Biochemist: The target is a HigA-family addiction module antidote protein from Hyphomicrobium sp.

Target sequence: MLKTMIDAEPPPHPGEILREDILPRTGLASKDLARHLDLPTMVVDELLSEKRAVSLDLAMRLGAALGHGARYWLGLQAMFDIWHAEQPAPVPVRVTPVRWSKAAKAGRAPRSSQVAV

Starting minibinder: STLERLERAIARALELASDGRWVPVVVELVLLRRRVRQALADGTDSAKGPAFQERLRRAFRAFEELKAETLAARR

Co-folded model of the target and the binder:
Amino acid sequence: MLKTMIDAEPPPHPGEILREDILPRTGLASKDLARHLDLPTMVVDELLSEKRAVSLDLAMRLGAALGHGARYWLGLQAMFDIWHAEQPAPVPVRVTPVRWSKAAKAGRAPRSSQVAV
Amino acid sequence: STLERLERAIARALELASDGRWVPVVVELVLLRRRVRQALADGTDSAKGPAFQERLRRAFRAFEELKAETLAARR
């Protein structure tokens, strides 16, 4: 099963796939795609140069204009972002795991210590 | 050449990716294509060896499974 296929190499930014695979098949220039997306050409140029992340709004537009669905475009962006976040960062992220307990809460009184006694 | 045929096979596989289920396969195919393109450009061994061949085999197996599922779902 292909769970995590990325070793030491970064996954492609969605802009790489758009630039290398999709636009050549369509014959569209960046200005033509921008017209189909109803966005400024600068936004498309930034995406193609990998300087702009695919937001939900952009993924919805790409899915409508080019197919593959928004989940495809967002999925590509997510894999790119996760890989880069897992590399050493300039500022460490500090996250503490939640400790899960047998005693569920949300309005319940904790069970007495008789379970431990 | 064999590498040129492989690059074209990867490109054709990428054209068939149709939705978000394909994302992991698409990513792997692009990484494999990078290795093939590097080997074509400078003659390195980046597209050789058992590790590369195993990754290639796994990627195309996953691709064929998704393709079969997609065709069955259309009918």

Structural biologist: All structures and binding effects discussed here are predicted, not measured.

Biochemist: What does V23A, in the binder's second helix, do?

Structural biologist: It scores level with the start, which remains the incumbent. Alanine keeps the target's Gly75 and Leu76 but lets go of Tyr72 and Met79. The binder's Val26 and Pro24 pick those up, perhaps compensating.

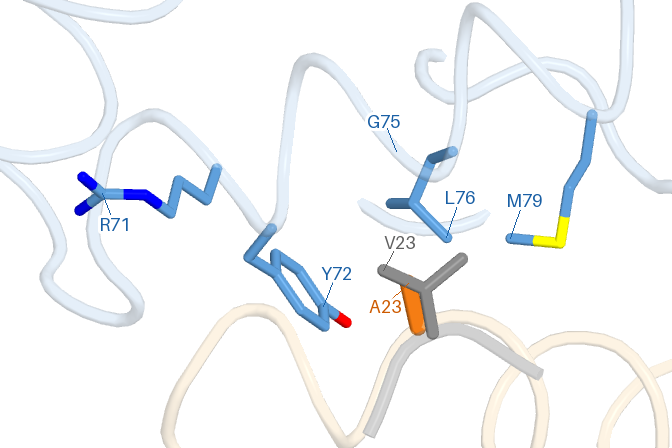
V23A near target Tyr72, Gly75, Leu76 and Met79, with the old side chain gray, the new orange and target residues blue. The close-ups each come from a single predicted structure, whose polar contacts are dashed; the text goes by what most predictions agree on, which may be fewer bonds.

Biochemist: And S18Y+V26W, in the first loop and second helix?

Structural biologist: The pair is predicted to be very harmful. Both original residues only graze the target, around His68 and Tyr72, and the mutant cannot be placed reliably. The larger rings may not fit.

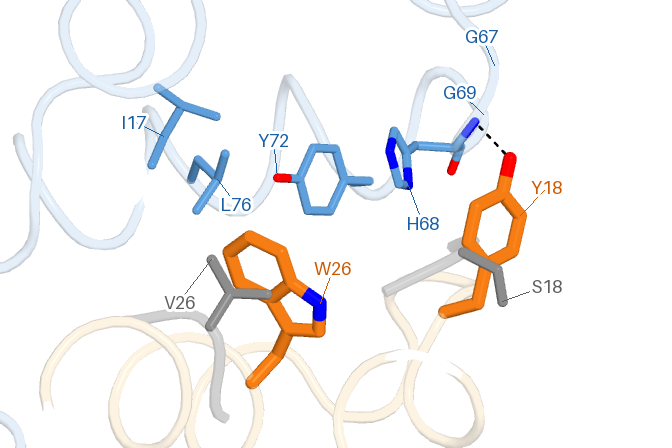
S18Y+V26W near target Ile17, His68, Tyr72 and Leu76.

Biochemist: G20S+R55I, in the second and third helices?

Structural biologist: That scores below the incumbent. Serine settles against the target's Arg71, isoleucine makes no lasting contact, and the backbone hydrogen bond to target His68 shifts from binder Ala17 to Ser18. Neither mutation can be blamed alone.

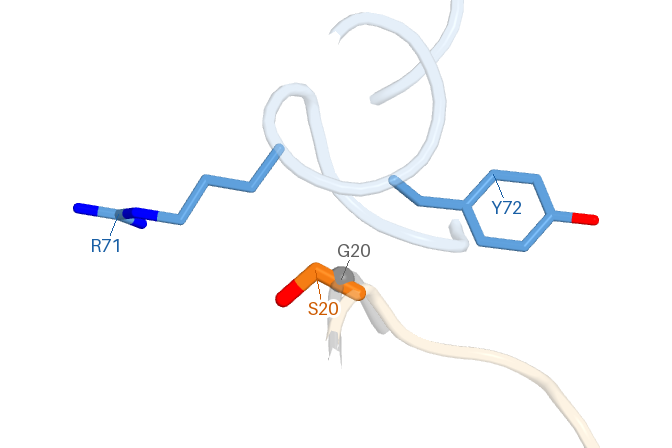
G20S beside target Arg71 and Tyr72.

Biochemist: What about reversing a loop charge with D19K?

Structural biologist: It is predicted to diminish binding sharply. Aspartate only brushes the target's His68 and Tyr72, yet lysine leaves the binder without a dependable placement. Such faint contacts don't explain the loss.

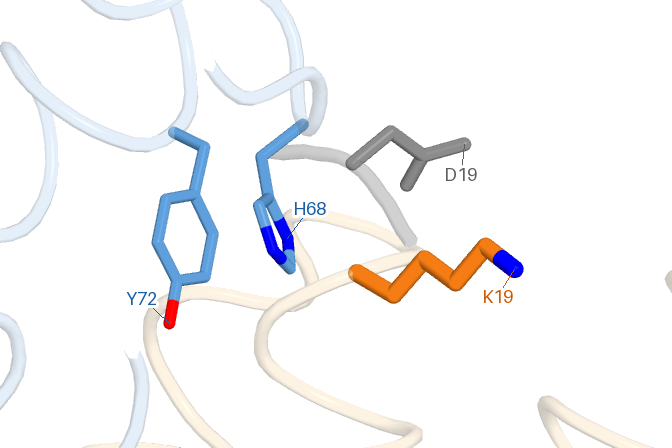
D19K overlaid on the earlier pose, near target His68 and Tyr72.

Biochemist: How does G20A fare?

Structural biologist: It is predicted to boost binding and becomes the incumbent. Alanine rests against the target's Arg71, which glycine hardly reaches, although contacts with target Met5 and Ile6 lapse elsewhere. Alanine favors helices more than glycine or serine, so it may steady the second helix's start.

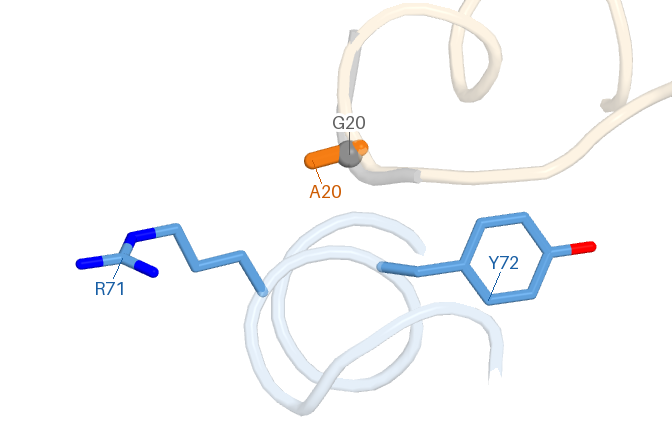
G20A beside target Arg71 and Tyr72.

Biochemist: And D19E+A51G, in the loop and third helix?

Structural biologist: This design scores far below the incumbent. Glutamate skims the target's His68, position 51 stays off the interface, and binder Ala20 loses target Arg71 as the loop's contacts rearrange. Negative charge alone may not suffice at 19, though the glycine could also weaken its helix.

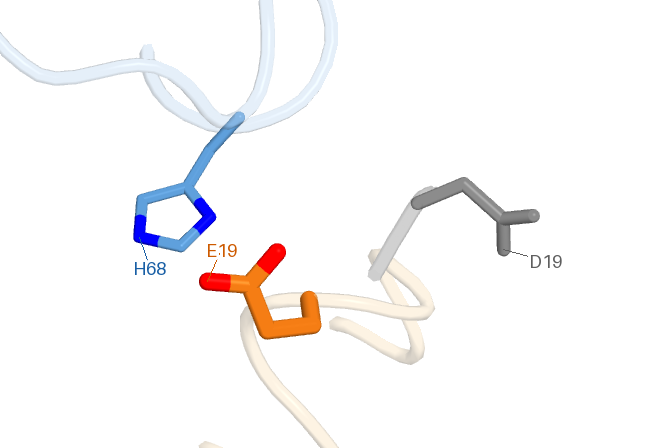
D19E near target His68, with the old binder overlaid on the new pose.

Biochemist: What about A51S alone?

Structural biologist: It is predicted to be harmless, but isn't kept. Neither alanine nor serine steadily touches the target.

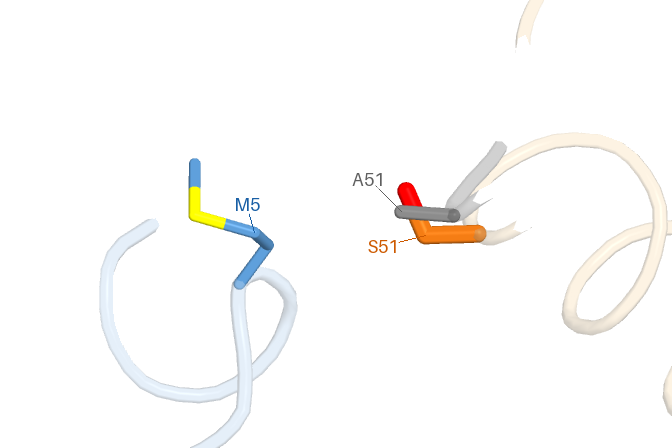
A51S with target Met5.

Biochemist: And D19R?

Structural biologist: Arginine is predicted to be very harmful, leaving no trustworthy bound arrangement. Given the lysine and glutamate results, I infer that the short aspartate shapes the binder's loop, perhaps by capping the second helix.

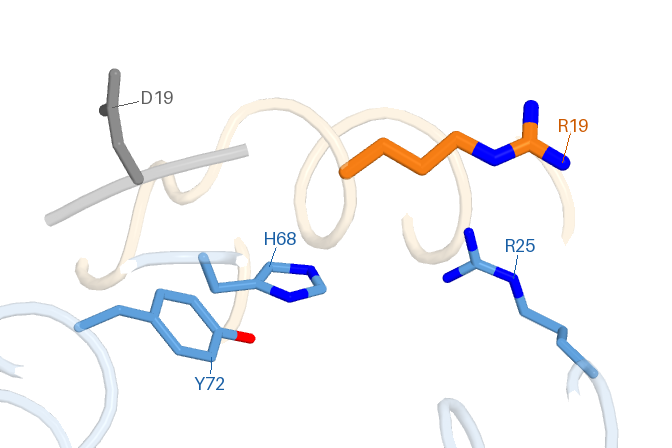
D19R overlaid on the earlier pose, near target Arg25, His68 and Tyr72.

Biochemist: What comes of L31K+S46A, in the second helix and the following loop?

Structural biologist: The pair is predicted to be helpful, and both carry forward. Leucine merely leans on the target's Glu9. Lysine also hydrogen-bonds to that residue's backbone, reaches target Pro11 and forms a salt bridge with Asp7. A long, flexible side chain plausibly suits this target loop, though S46A, away from the interface, could contribute.

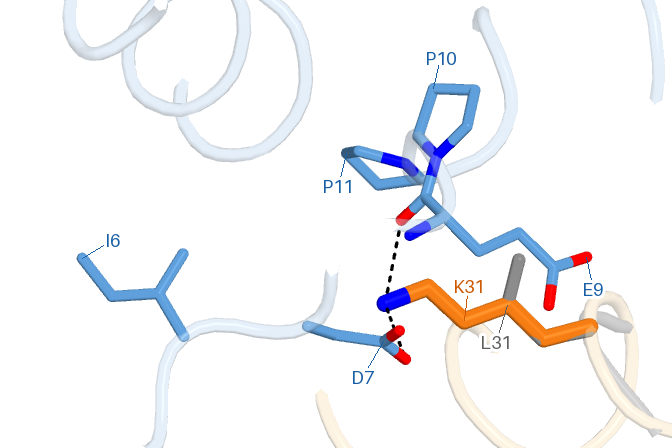
L31K near target Asp7, Glu9 and Pro11.

Biochemist: A17T, in the first loop?

Structural biologist: It scores about even, so the incumbent stays. Threonine lies against the target's His68, replacing alanine's backbone hydrogen bond to it.

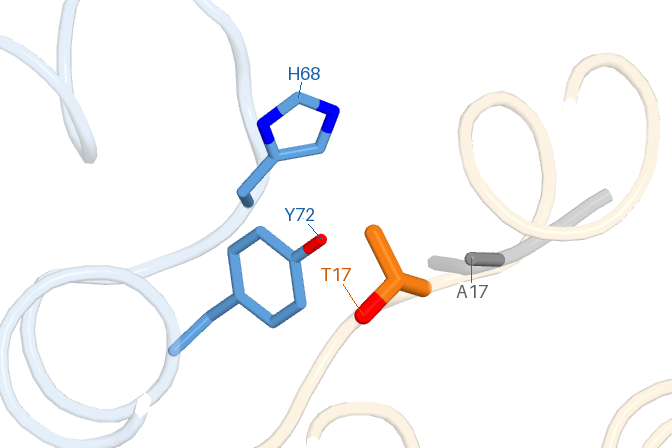
A17T beside target His68 and Tyr72.

Biochemist: How about L14N+V23A, in the first and second helices?

Structural biologist: This design scores above the incumbent and replaces it. Leucine only grazes the target's Asp21, whereas asparagine meets Ile22, hydrogen-bonds to Tyr72 and makes a backbone hydrogen bond with His68. Alanine again keeps target Gly75 and Leu76. Binder Glu15 gains a salt bridge to target Arg25, while binder Arg37 loses one to Glu20. V23A alone is neutral in the starting design, which points toward L14N, although the two may cooperate.

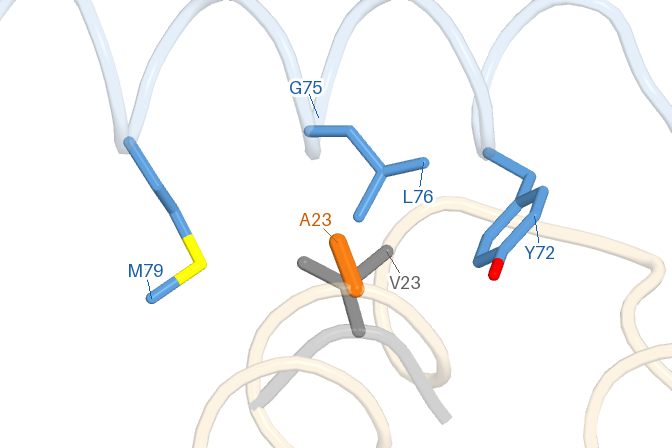
V23A near target Tyr72, Gly75, Leu76 and Met79.

Biochemist: What does V26W do by itself?

Structural biologist: It is predicted to diminish binding greatly. Tryptophan keeps valine's contact with target Tyr72 and adds Ile17 and Asp21, but binder Asn14 loses target Ile22 and Tyr72, and binder Ile10 loses Asp21. The bulky ring probably pushes the first helix away.

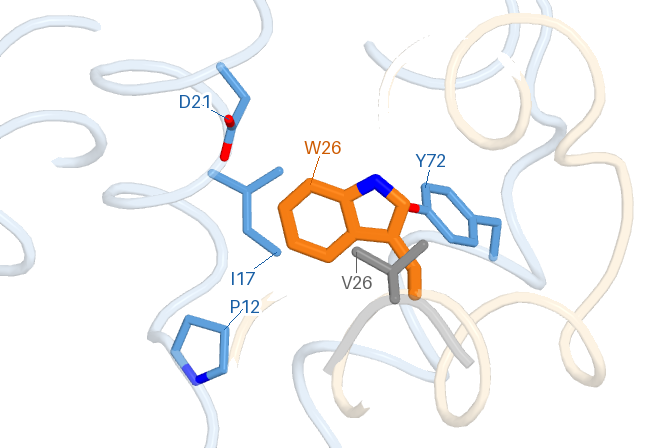
V26W among target Ile17, Asp21 and Tyr72.

Biochemist: And N14V+E15V, in the first helix?

Structural biologist: They are predicted to be harmless, and the incumbent stands. Binder Val14 retains target Ile22 and the backbone bond to His68, and adds Asp21. The hydrogen bond to target Tyr72 and salt bridge to Arg25 disappear, so neither looks essential.

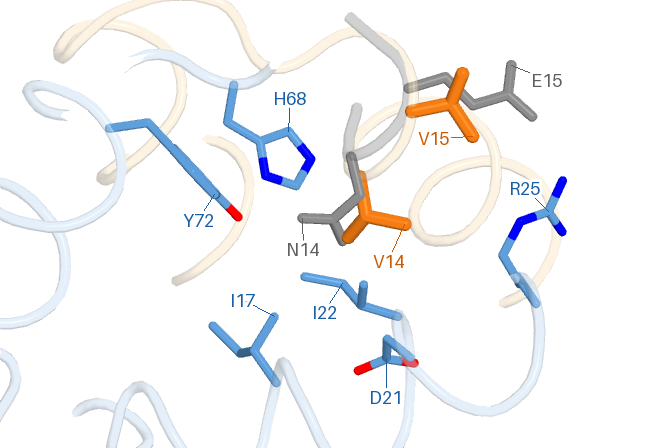
N14V+E15V near target Asp21, Ile22, Arg25, His68 and Tyr72.

Biochemist: E7Q+K31Q, in the first and second helices?

Structural biologist: That scores level and isn't adopted. Binder Gln7 removes a negative charge near the target's Asp21, while Gln31 gives up target Pro11 but hydrogen-bonds to the backbone of Glu9 and Pro10. Positive charge at 31 seems optional.

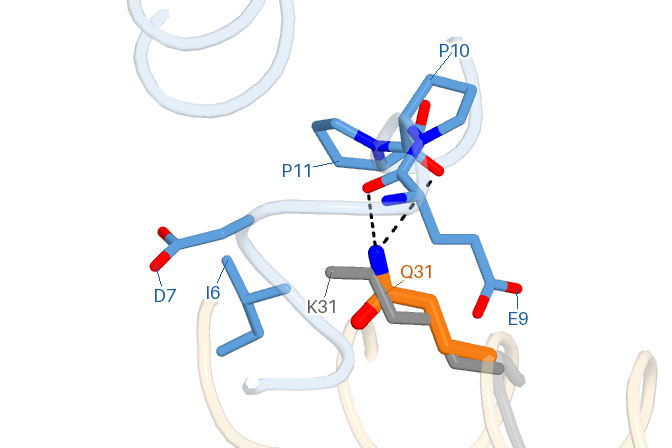
K31Q near target Glu9, Pro10 and Pro11.

Biochemist: What of K31M+A59G?

Structural biologist: Predicted binding hardly moves, so neither is kept. Methionine lies along the target's Glu9 and Pro11 without lysine's hydrogen bond, suggesting that reach matters more than polarity. Position 59, in the third helix, stays clear of the target.

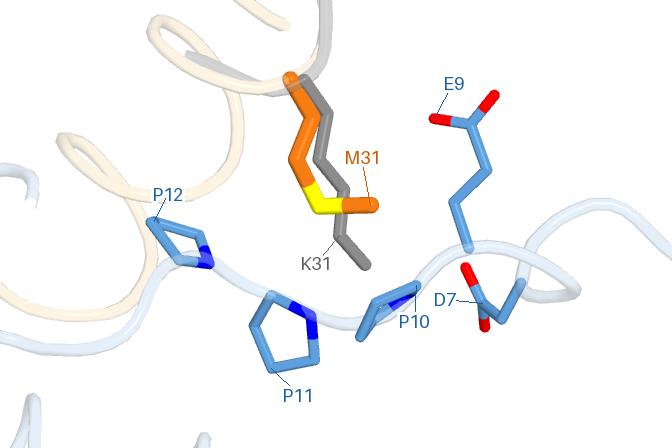
K31M near target Glu9 and Pro11.

Biochemist: And A11E+P24I, in the first and second helices?

Structural biologist: The design scores alongside the incumbent, which stays. Glutamate adds a salt bridge to alanine's contact with target Arg25, and isoleucine meets Met79 as proline does. Binder Ala23 gains target Tyr72 while Ala20 loses Arg71, so small effects may cancel.

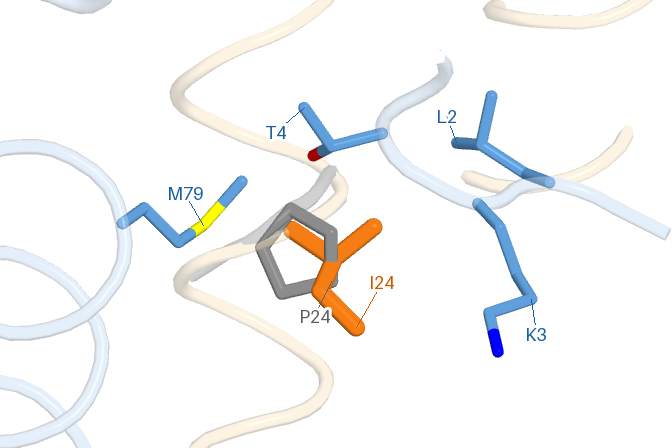
P24I with target Leu2, Lys3, Thr4 and Met79.

Biochemist: How does E15D compare?

Structural biologist: It is predicted to be harmless, without displacing the incumbent. The shorter acid preserves the salt bridge with the target's Arg25.

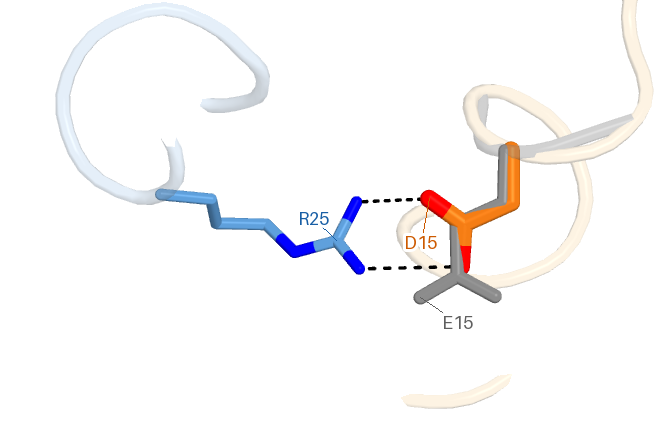
E15D beside target Arg25.

Biochemist: V26H+V27E, both in the second helix?

Structural biologist: They score far below the incumbent. Histidine hydrogen-bonds to the target's Tyr72, but binder Asn14 loses that partner and Ile22. Glutamate keeps valine's target neighbors, Pro11, Pro12 and Met79, putting a charge on a nonpolar patch. Either change could be responsible.

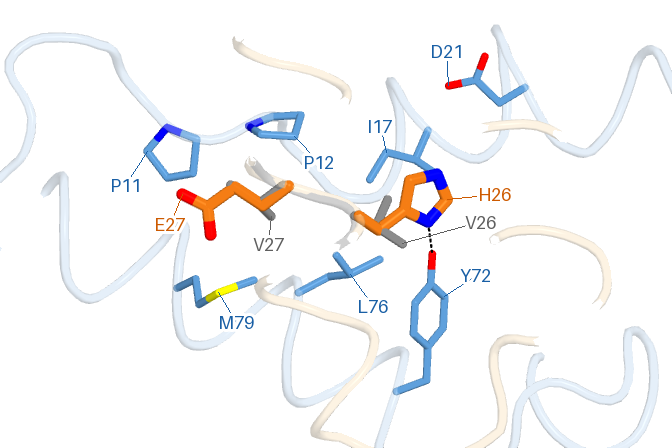
V26H+V27E near target Pro11, Pro12, Tyr72 and Met79.

Biochemist: And A11K?

Structural biologist: It scores about the same and isn't retained. Like alanine, lysine sits against the target's Arg25, so this position appears to tolerate either charge.

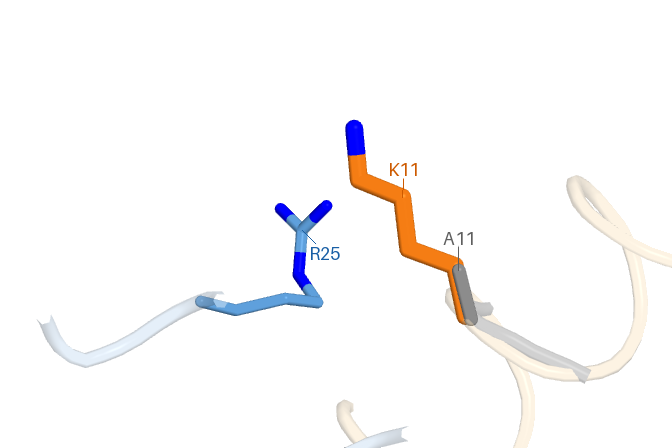
A11K beside target Arg25.

Biochemist: Which design is best overall?

Structural biologist: The one carrying L14N+G20A+V23A+L31K+S46A. It scores far above the start, and its interface is predicted with confidence.

Final sequence: STLERLERAIARANELASDARWAPVVVELVKLRRRVRQALADGTDAAKGPAFQERLRRAFRAFEELKAETLAARR

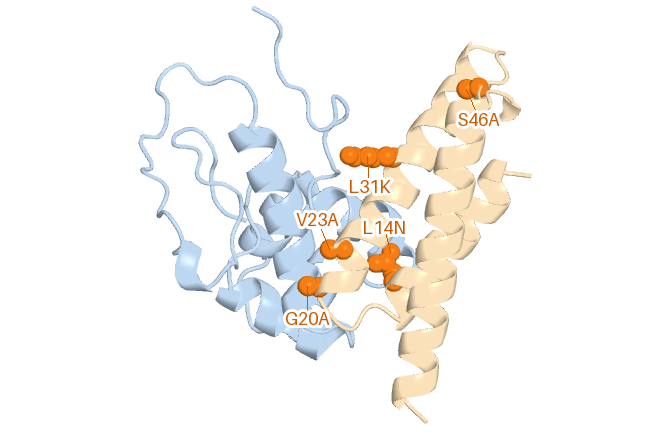
The final complex, with the target pale blue, the binder pale orange and side chains that differ from the start as orange spheres.

Biochemist: So what does this target want from a binder?

Structural biologist: The predictions favor compact, nonpolar side chains along the binder's second helix: Ala20 against target Arg71, Ala23 against Gly75 and Leu76, Val26 against Tyr72, and Val27 and Val30 against the patch around Pro12. Beside them, binder Arg33, Arg34 and Arg35 pair with the target's acidic Asp21, Glu16 and Glu9, though no mutation tests these arginines.

At binder position 31, lysine, glutamine or methionine can reach along the target loop from Glu9 to Pro11. At 14, asparagine or valine fits beside target Ile22, while binder positions 11 and 15 are permissive.

The predictions favor keeping binder Asp19, however slight its contacts, and avoiding bulky rings at 26 and probably charge at 27. An extra contact is no sure gain, especially when it costs neighboring residues theirs.